The site on this target, a DF family (seleno)protein from Microbacterium, poses a mixed chemical problem. A helix carrying both positive and negative charges lies beside a strand with exposed backbone groups and hydrophobic side chains, and a nanobody has to complement both surfaces at once.

Target sequence: MNIELLHIAGCPSWVEAGRRVSEALREAGHDGAVLRYRLIQTEEDAAAVQFAGSPTITLNGNDLFPGSDRSDDLACRVYNTPAGLAGMPTVEQIREAITAYVD

Starting nanobody sequence: QVQLVESGGGSVQPGESLRLSCQASGRTFSNLEVAWYRQAPGKQRELVARITPNGIKAYGDSAWGRFTISRDNTRNTVYLQMTSLNVEDTAVYYCNGLDALELPRGEPEPYWGRGTQVTVSS

The predicted pose of the binder on its target:
């Protein structure tokens, strides 16, 4: 299982988003999991992966929250959460997405 | 209060290995999330690796495939094993700690060590 957090320098939430991914992995029973942070610097970098704004969380190269096209835009992502729009998904949302992916 | 002390830095040649240590004191180590950051001259501080109290690991691009973070609860120590070092790894390496039990109450203030110098030169 290959989990990556894609981010850009201008969006500050990536560290906290990575912490939420780690907690979601723990809750889902993946205590030995390893997360990779990947800095997206150019539009070419973004086009080579499923980057959909910062942060994007991928599992085996696939965006865990498909809701927009893969984009060349180097911009901050907005997530719809139970508490409203936010710069990252909740721990529960990430856990559910991981669980649904691995069945 | 938590105090973090780094050690293990030094001068090595390209291709060699070093192991950095970050020893924590003051608070119980078992609740501490620990990260290694580095800062090269003229560059911004960057995340190298992070390990949660439960052992979940995260790595930045600079560390991926070459560095390994680990923790030893009996010694209250987090290690960064660095292999295949190159000149671009020359930096001051800093240990950073956050109390994971305080995260739900807000953003806790991080603890920083004073750093240890790693120099890779031919």
């Amino acid at each position: 299982m290959n989990i990556e957090l894609l981010h850009i320098a201008g969006c500050p939430s990536w560290v906290e988003a990575g912490r939420r991914v780690s907690e979601a992995l723990r809750e889902a029973g993946h205590d030995g999991a390893v997360l990779r942070y990947r800095l997206i610097q150019t539009e070419e970098d973004a086009a080579a992966v499923q980057f959909a704004g910062s942060p994007t969380i991928t599992l085996n190269g696939n965006d865990l929250f498909p809701g927009s096209d893969r984009s060349d835009d180097l911009a901050c992502r907005v997530y719809n959460t139970p508490a409203g729009l936010a710069g990252m998904p909740t721990v529960e949302q990430i856990r559910e997405a991981i669980t649904a992916y691995v069945d | 209060q938590v105090q973090l002390v780094e050690s293990g830095g030094g001068s090595v040649q390209p291709g060699e290995s070093l192991r950095l240590s970050c020893q924590a004191s003051g608070r119980t180590f078992s609740n501490l999330e620990v990260a290694w950051y580095r800062q090269a001259p003229g560059k911004q501080r960057e995340l190298v690796a992070r390990i949660t109290p439960n052992g979940i690991k995260a790595y930045g691009d600079s560390a991926w495939g070459r560095f390994t973070i680990s923790r030893d609860n009996t010694r209250n120590t987090v290690y960064l094993q660095m292999t295949s070092l190159n000149v671009e790894d020359t930096a001051v390496y800093y240990c950073n700690g956050l109390d994971a039990l305080e995260l739900p109450r807000g953003e806790p203030e991080p603890y920083w060590g004073r750093g240890t110098q790693v120099t890779v030169s031919s």

Residues are numbered sequentially along each chain, not by an antibody scheme. All structures are modeled, and every effect on binding is computed rather than measured.

In the starting design, binder CDR2 residues K57 and Y59 form backbone hydrogen bonds with the target strand at L35 and Y37. Binder R50 hydrogen bonds to target S22, Y37 and the G18 backbone. Binder E33 and D61 form salt bridges with target R19 and R36, respectively. Mutations below are always in the binder.

The first trial changes L to I at position 98 in CDR3, and the variant is predicted to bind as well as the working design. Both isomers only graze target R19, so the change in branching appears to matter little.

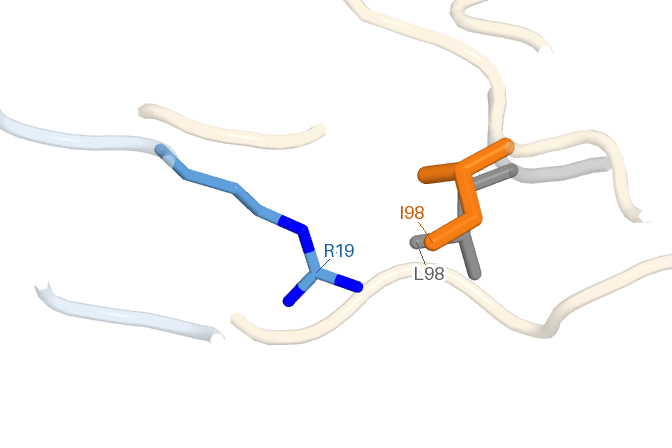
L to I at position 98 near target R19, with the old side chain gray, the new one orange and target residues blue. These views use one predicted model apiece and draw its polar contacts as dashes; the text counts only contacts that most of the models share.

With I to F at position 56 and L to F at 103, the variant is probably an equally good binder. Binder F56 keeps target S22 and L25 but trades R26 and D31 for L35, while F103 lies against R19 as leucine does. Binder R50 loses target S22, and N54 loses R26. The larger rings seem to rearrange contacts without net gain.

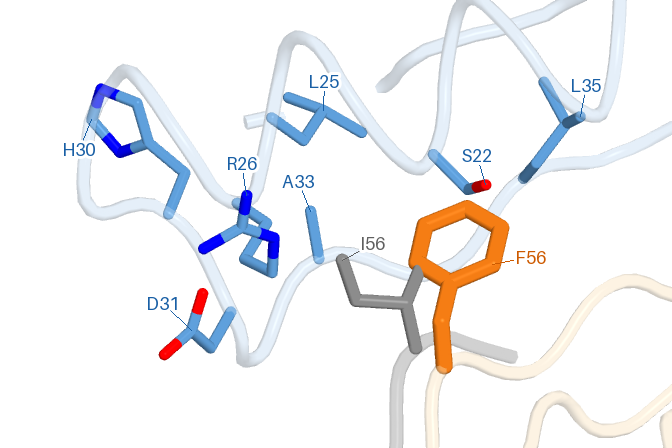
I to F at position 56, with target S22, L25, R26, D31 and L35.

As a result of E to D at position 33, N to G at 54 and K to E at 57, predicted affinity decreases. The nanobody adopts another pose, in which D33 meets target V78 instead of R19. Neither G54 nor E57 holds a steady contact, so the backbone bond to target L35 is gone.

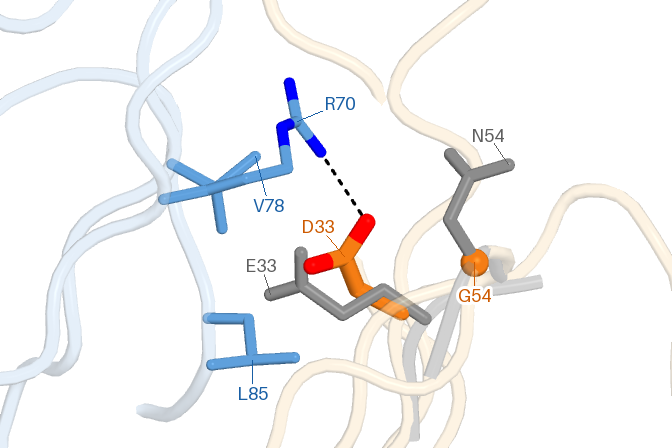
E to D at position 33 and N to G at 54, with the old binder laid onto the new pose near target R70, V78 and L85.

For E to L at position 33, T to A at 52 and I to R at 56, the computed outcome is a loss. The pose changes: L33 rests on target V78, A52 has no steady partner and R56 pairs with target D72. Removing an acid and charging a hydrophobic position plausibly both disfavor the original site.

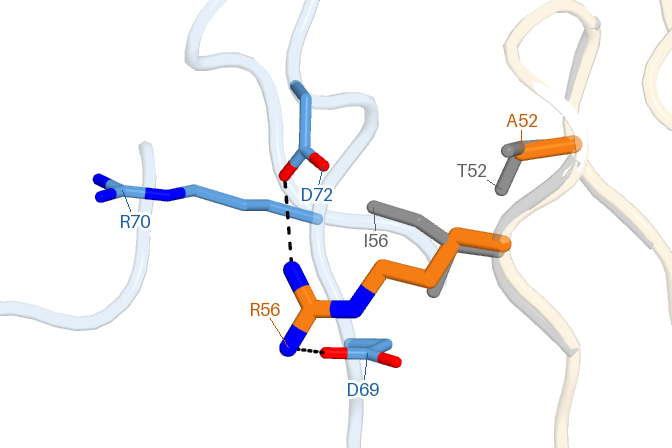
I to R at position 56 and T to A at 52, with the old binder laid onto the new pose near target D69, R70 and D72.

The variant with A to L at position 58 is predicted to bind less tightly than the working design. Leucine keeps target L35 and Y37 and also reaches G18, but binder R50 loses its hydrogen bonds to G18 and S22. The added bulk probably crowds R50, and new contacts from binder N54 and K57 do not compensate.

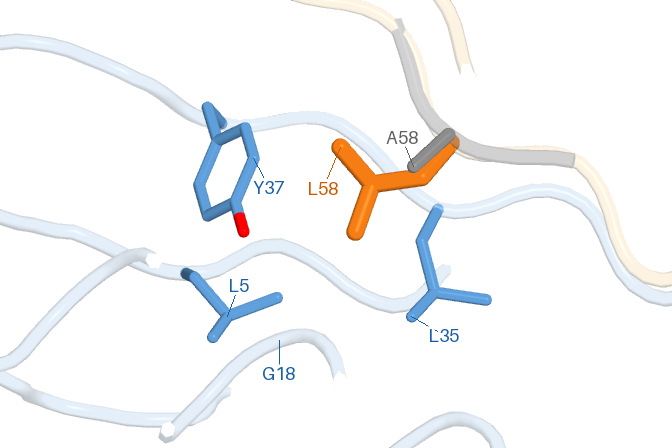
A to L at position 58, with target G18, L35 and Y37.

Combining E to L at position 33 with L to F at both 98 and 103 gives far worse predicted binding. No reliable pose emerges. Leucine cannot supply the salt bridge to target R19, a possible cause that is not separable from the added rings.

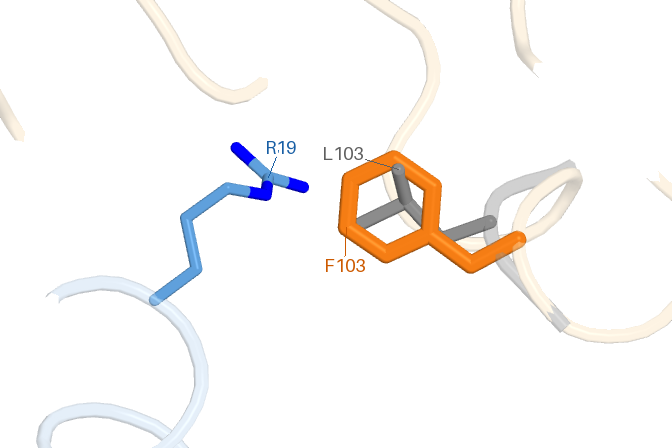
L to F at position 103 beside target R19, with the variant laid onto the earlier pose.

A variant with E to N at position 33, R to Y at 50 and Y to T at 59 probably binds about as well as the working design. It sits differently, however, with Y50 against target V78 and L85 and T59 hydrogen bonded to S68. The tie therefore says little about these residues at the original site, and the starting design is retained.

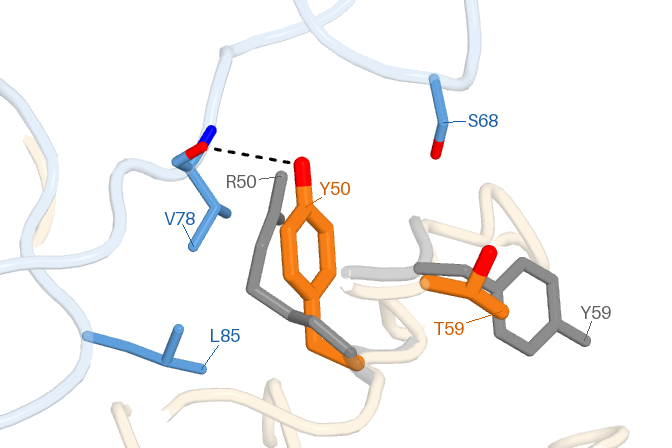
R to Y at position 50 and Y to T at 59, with the old binder laid onto the new pose near target S68, V78 and L85.

After Y to D at position 59, L to F at 98 and L to R at 103, predicted affinity holds. The pose again shifts: D59 leaves the target strand, F98 lies on target V78 and L85 through G87, and R103 meets P12. This largely hydrophobic patch may offset the lost contacts, but the mutations are not kept.

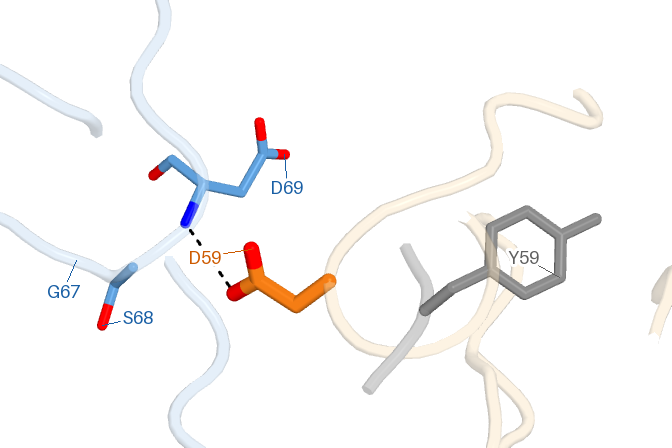
Y to D at position 59, with the old binder laid onto the new pose near target G67, S68 and D69.

The computed outcome of E to D at position 33 and N to G at 54 is an improvement, and both enter the working design. The shorter D33 only brushes target R19, and G54 gives up R26. Binder I56 loses target L25 and R26, while D61 gains a salt bridge to R38. These contacts do not clearly explain the gain. The same pair fares worse with E57, which implicates that glutamate in the earlier loss.

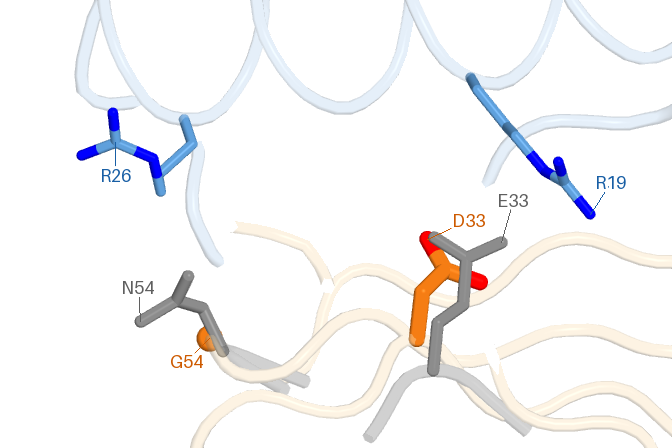
E to D at position 33 and N to G at 54, with target R19 and R26.

With K to L at position 57 and A to L at 58, the complex is predicted to be much weaker than that of the working design. It has no dependable pose. Both positions adjoin the target strand, and crowding by L58 would fit its earlier behavior, although L57 may contribute.

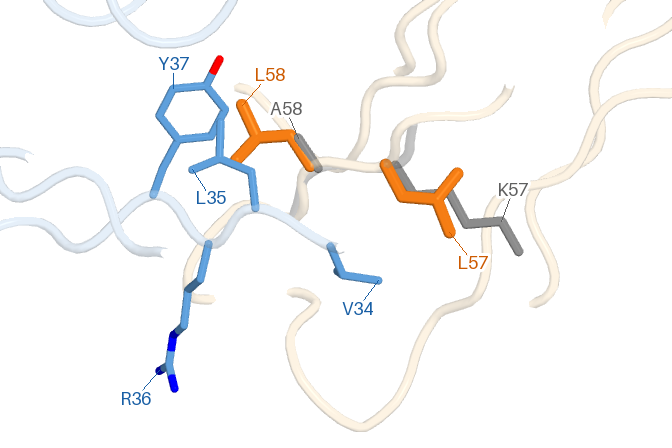
K to L at position 57 and A to L at 58 beside target V34 through Y37, with the variant laid onto the earlier pose.

Changing R to T at position 50 and K to L at 57 is also predicted to make binding far worse, leaving the pose uncertain. Threonine is probably too short to reproduce arginine's hydrogen bonds to target G18, S22 and Y37, but the effect of L57 is again not isolated.

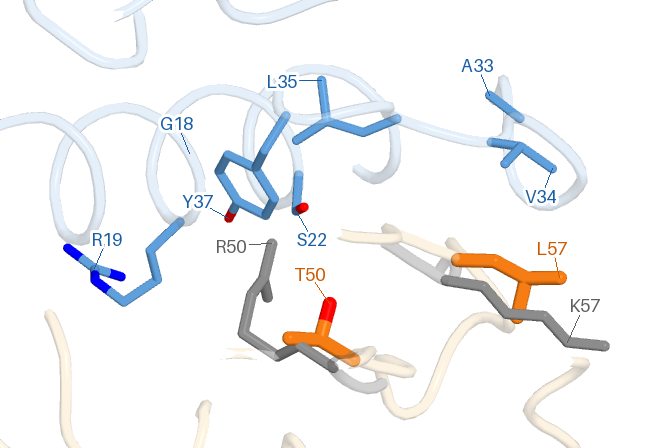
R to T at position 50 and K to L at 57, with target G18, R19, S22, L35 and Y37.

The variant with D to S at position 33 and L to F at 98 is probably a weaker binder than the working design. Both positions leave target R19 as the nanobody moves, with F98 settling on target L85 through G87. Losing the negative charge may loosen the hold on the helix.

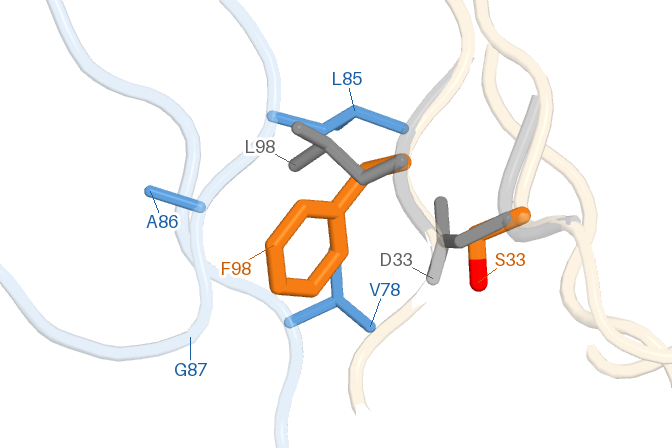
D to S at position 33 and L to F at 98, with the old binder laid onto the new pose near target V78 and L85 through G87.

As a result of L to E at position 101, L to K at 103 and P to R at 104, predicted affinity increases, and all three CDR3 mutations are carried forward. Where leucine grazes target R19, K103 forms a salt bridge with E16. Binder E101 and R104 have no steady target contact, and D61 loses its bridge to R38. The new charge pair is a plausible explanation, though not tested alone. In this design, binder D33 also forms a salt bridge with target R19.

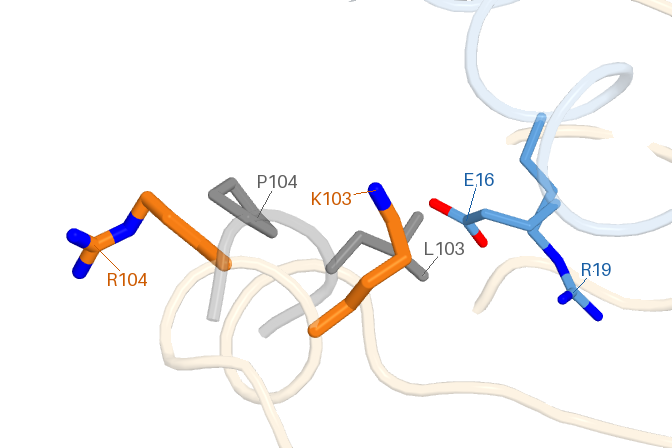
L to K at position 103 and P to R at 104, with target E16 and R19.

For D to E at position 33 and I to F at 56, the modeled outcome is a loss. Binder E33 preserves the bridge to target R19, while F56 again exchanges R26 and D31 for L35. Binder D61 gains a backbone bond to target Y37, and R50 again loses S22. Since those F56 and R50 changes accompany a tie earlier, they are an incomplete explanation.

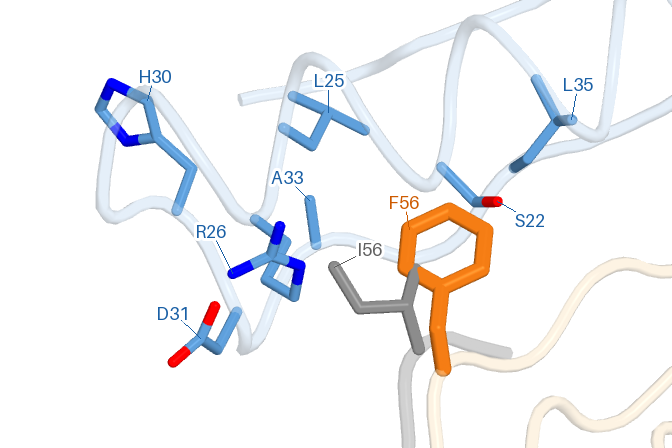
I to F at position 56, with target S22, L25, R26, D31 and L35.

The variant with D to S at position 33 and L to K at 98 is expected to bind much less tightly than the working design. No convincing pose is found. The mutations remove the acid paired with target R19 and put a positive charge beside it, so repulsion is a likely contributor.

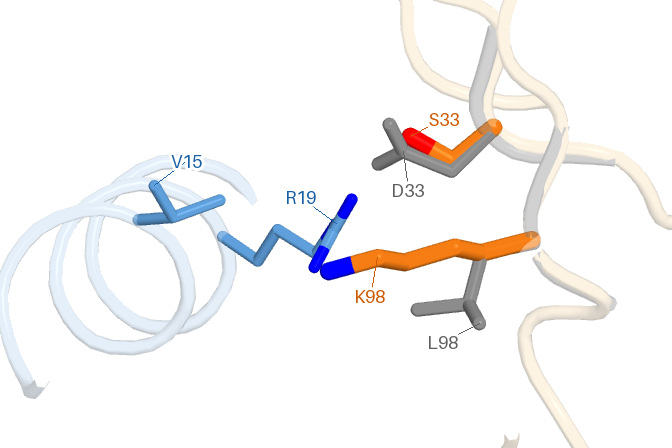
D to S at position 33 and L to K at 98 near target V15 and R19, with the variant laid onto the earlier pose.

Relative to the working design, T to S at position 52 is predicted to bind better, and it is adopted. Serine retains the hydroxyl and drops a methyl group. Both residues make only marginal contact with target S22, so the contacts leave the gain unexplained.

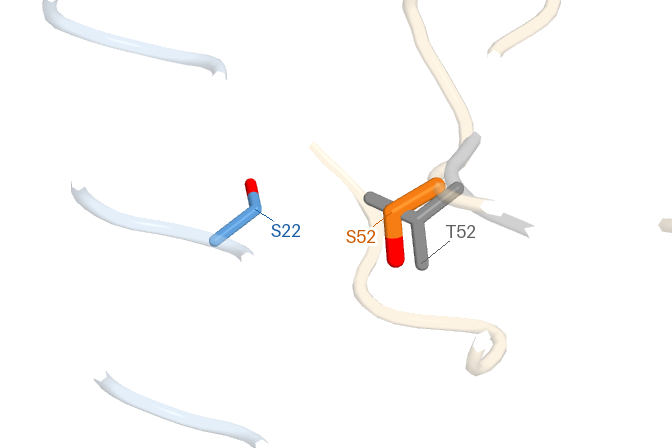
T to S at position 52, with target S22.

With D to E at position 33 and K to L at 103, the variant is probably a far weaker binder. Binder E33 still pairs with target R19, but L103 only skims E16 and R19. The lost salt bridge to E16 is the evident change, although the longer acid may share responsibility.

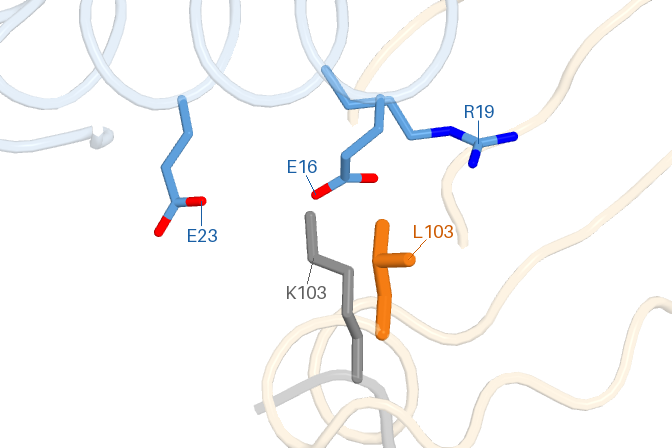
K to L at position 103, with target E16, R19 and E23.

As a result of R to V at position 50 and K to W at 57, predicted affinity falls sharply, and no trustworthy pose remains. Valine has no side-chain hydrogen bond donors for target G18, S22 or Y37, and tryptophan may disturb the neighboring backbone pairing with L35.

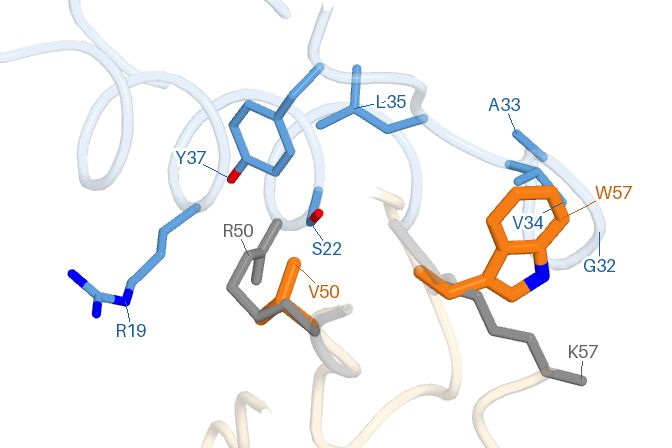
R to V at position 50 and K to W at 57 near target R19, S22, L35 and Y37, with the variant laid onto the earlier pose.

The best design overall carries D33, S52, G54, E101, K103 and R104. It is predicted to bind far better than the start, with a confidently modeled interface.

Final nanobody sequence: QVQLVESGGGSVQPGESLRLSCQASGRTFSNLDVAWYRQAPGKQRELVARISPGGIKAYGDSAWGRFTISRDNTRNTVYLQMTSLNVEDTAVYYCNGLDAEEKRRGEPEPYWGRGTQVTVSS

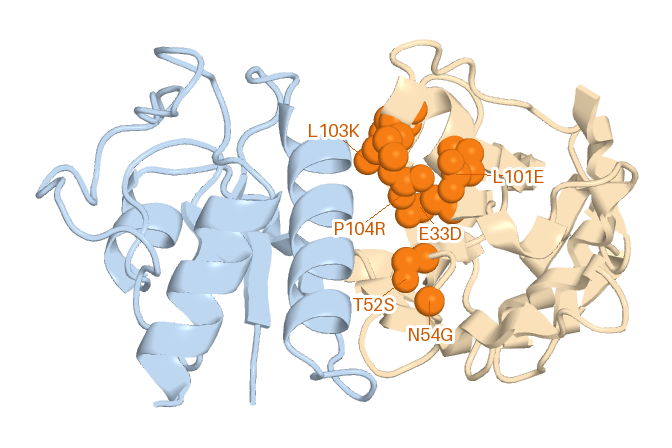
The final complex, with the target pale blue, the binder pale orange and side chains that differ from the start as orange spheres.

On the target helix, the predictions favor complementary charges: an acid at binder position 33 for R19, with aspartate in the best combinations, and lysine at 103 for E16. Binder L98 lies against R19, and R50 hydrogen bonds to G18, S22 and Y37 despite the like charge of R19 nearby. Serine is preferred to threonine at 52, and hydrophobic I56 covers target S22 and L25.

Along the target strand, the predictions favor backbone pairing through binder K57 and Y59, with a small residue at 58. Framework L47 covers target W14 and Y37, W64 covers V34 and R36, and D61 pairs with R36, although these three are not varied. The models argue against leucine at 58 and glutamate at 57. On evidence from combined mutations only, they also disfavor losing the acid at 33, shortening R50, or placing a positive charge at 56 or 98.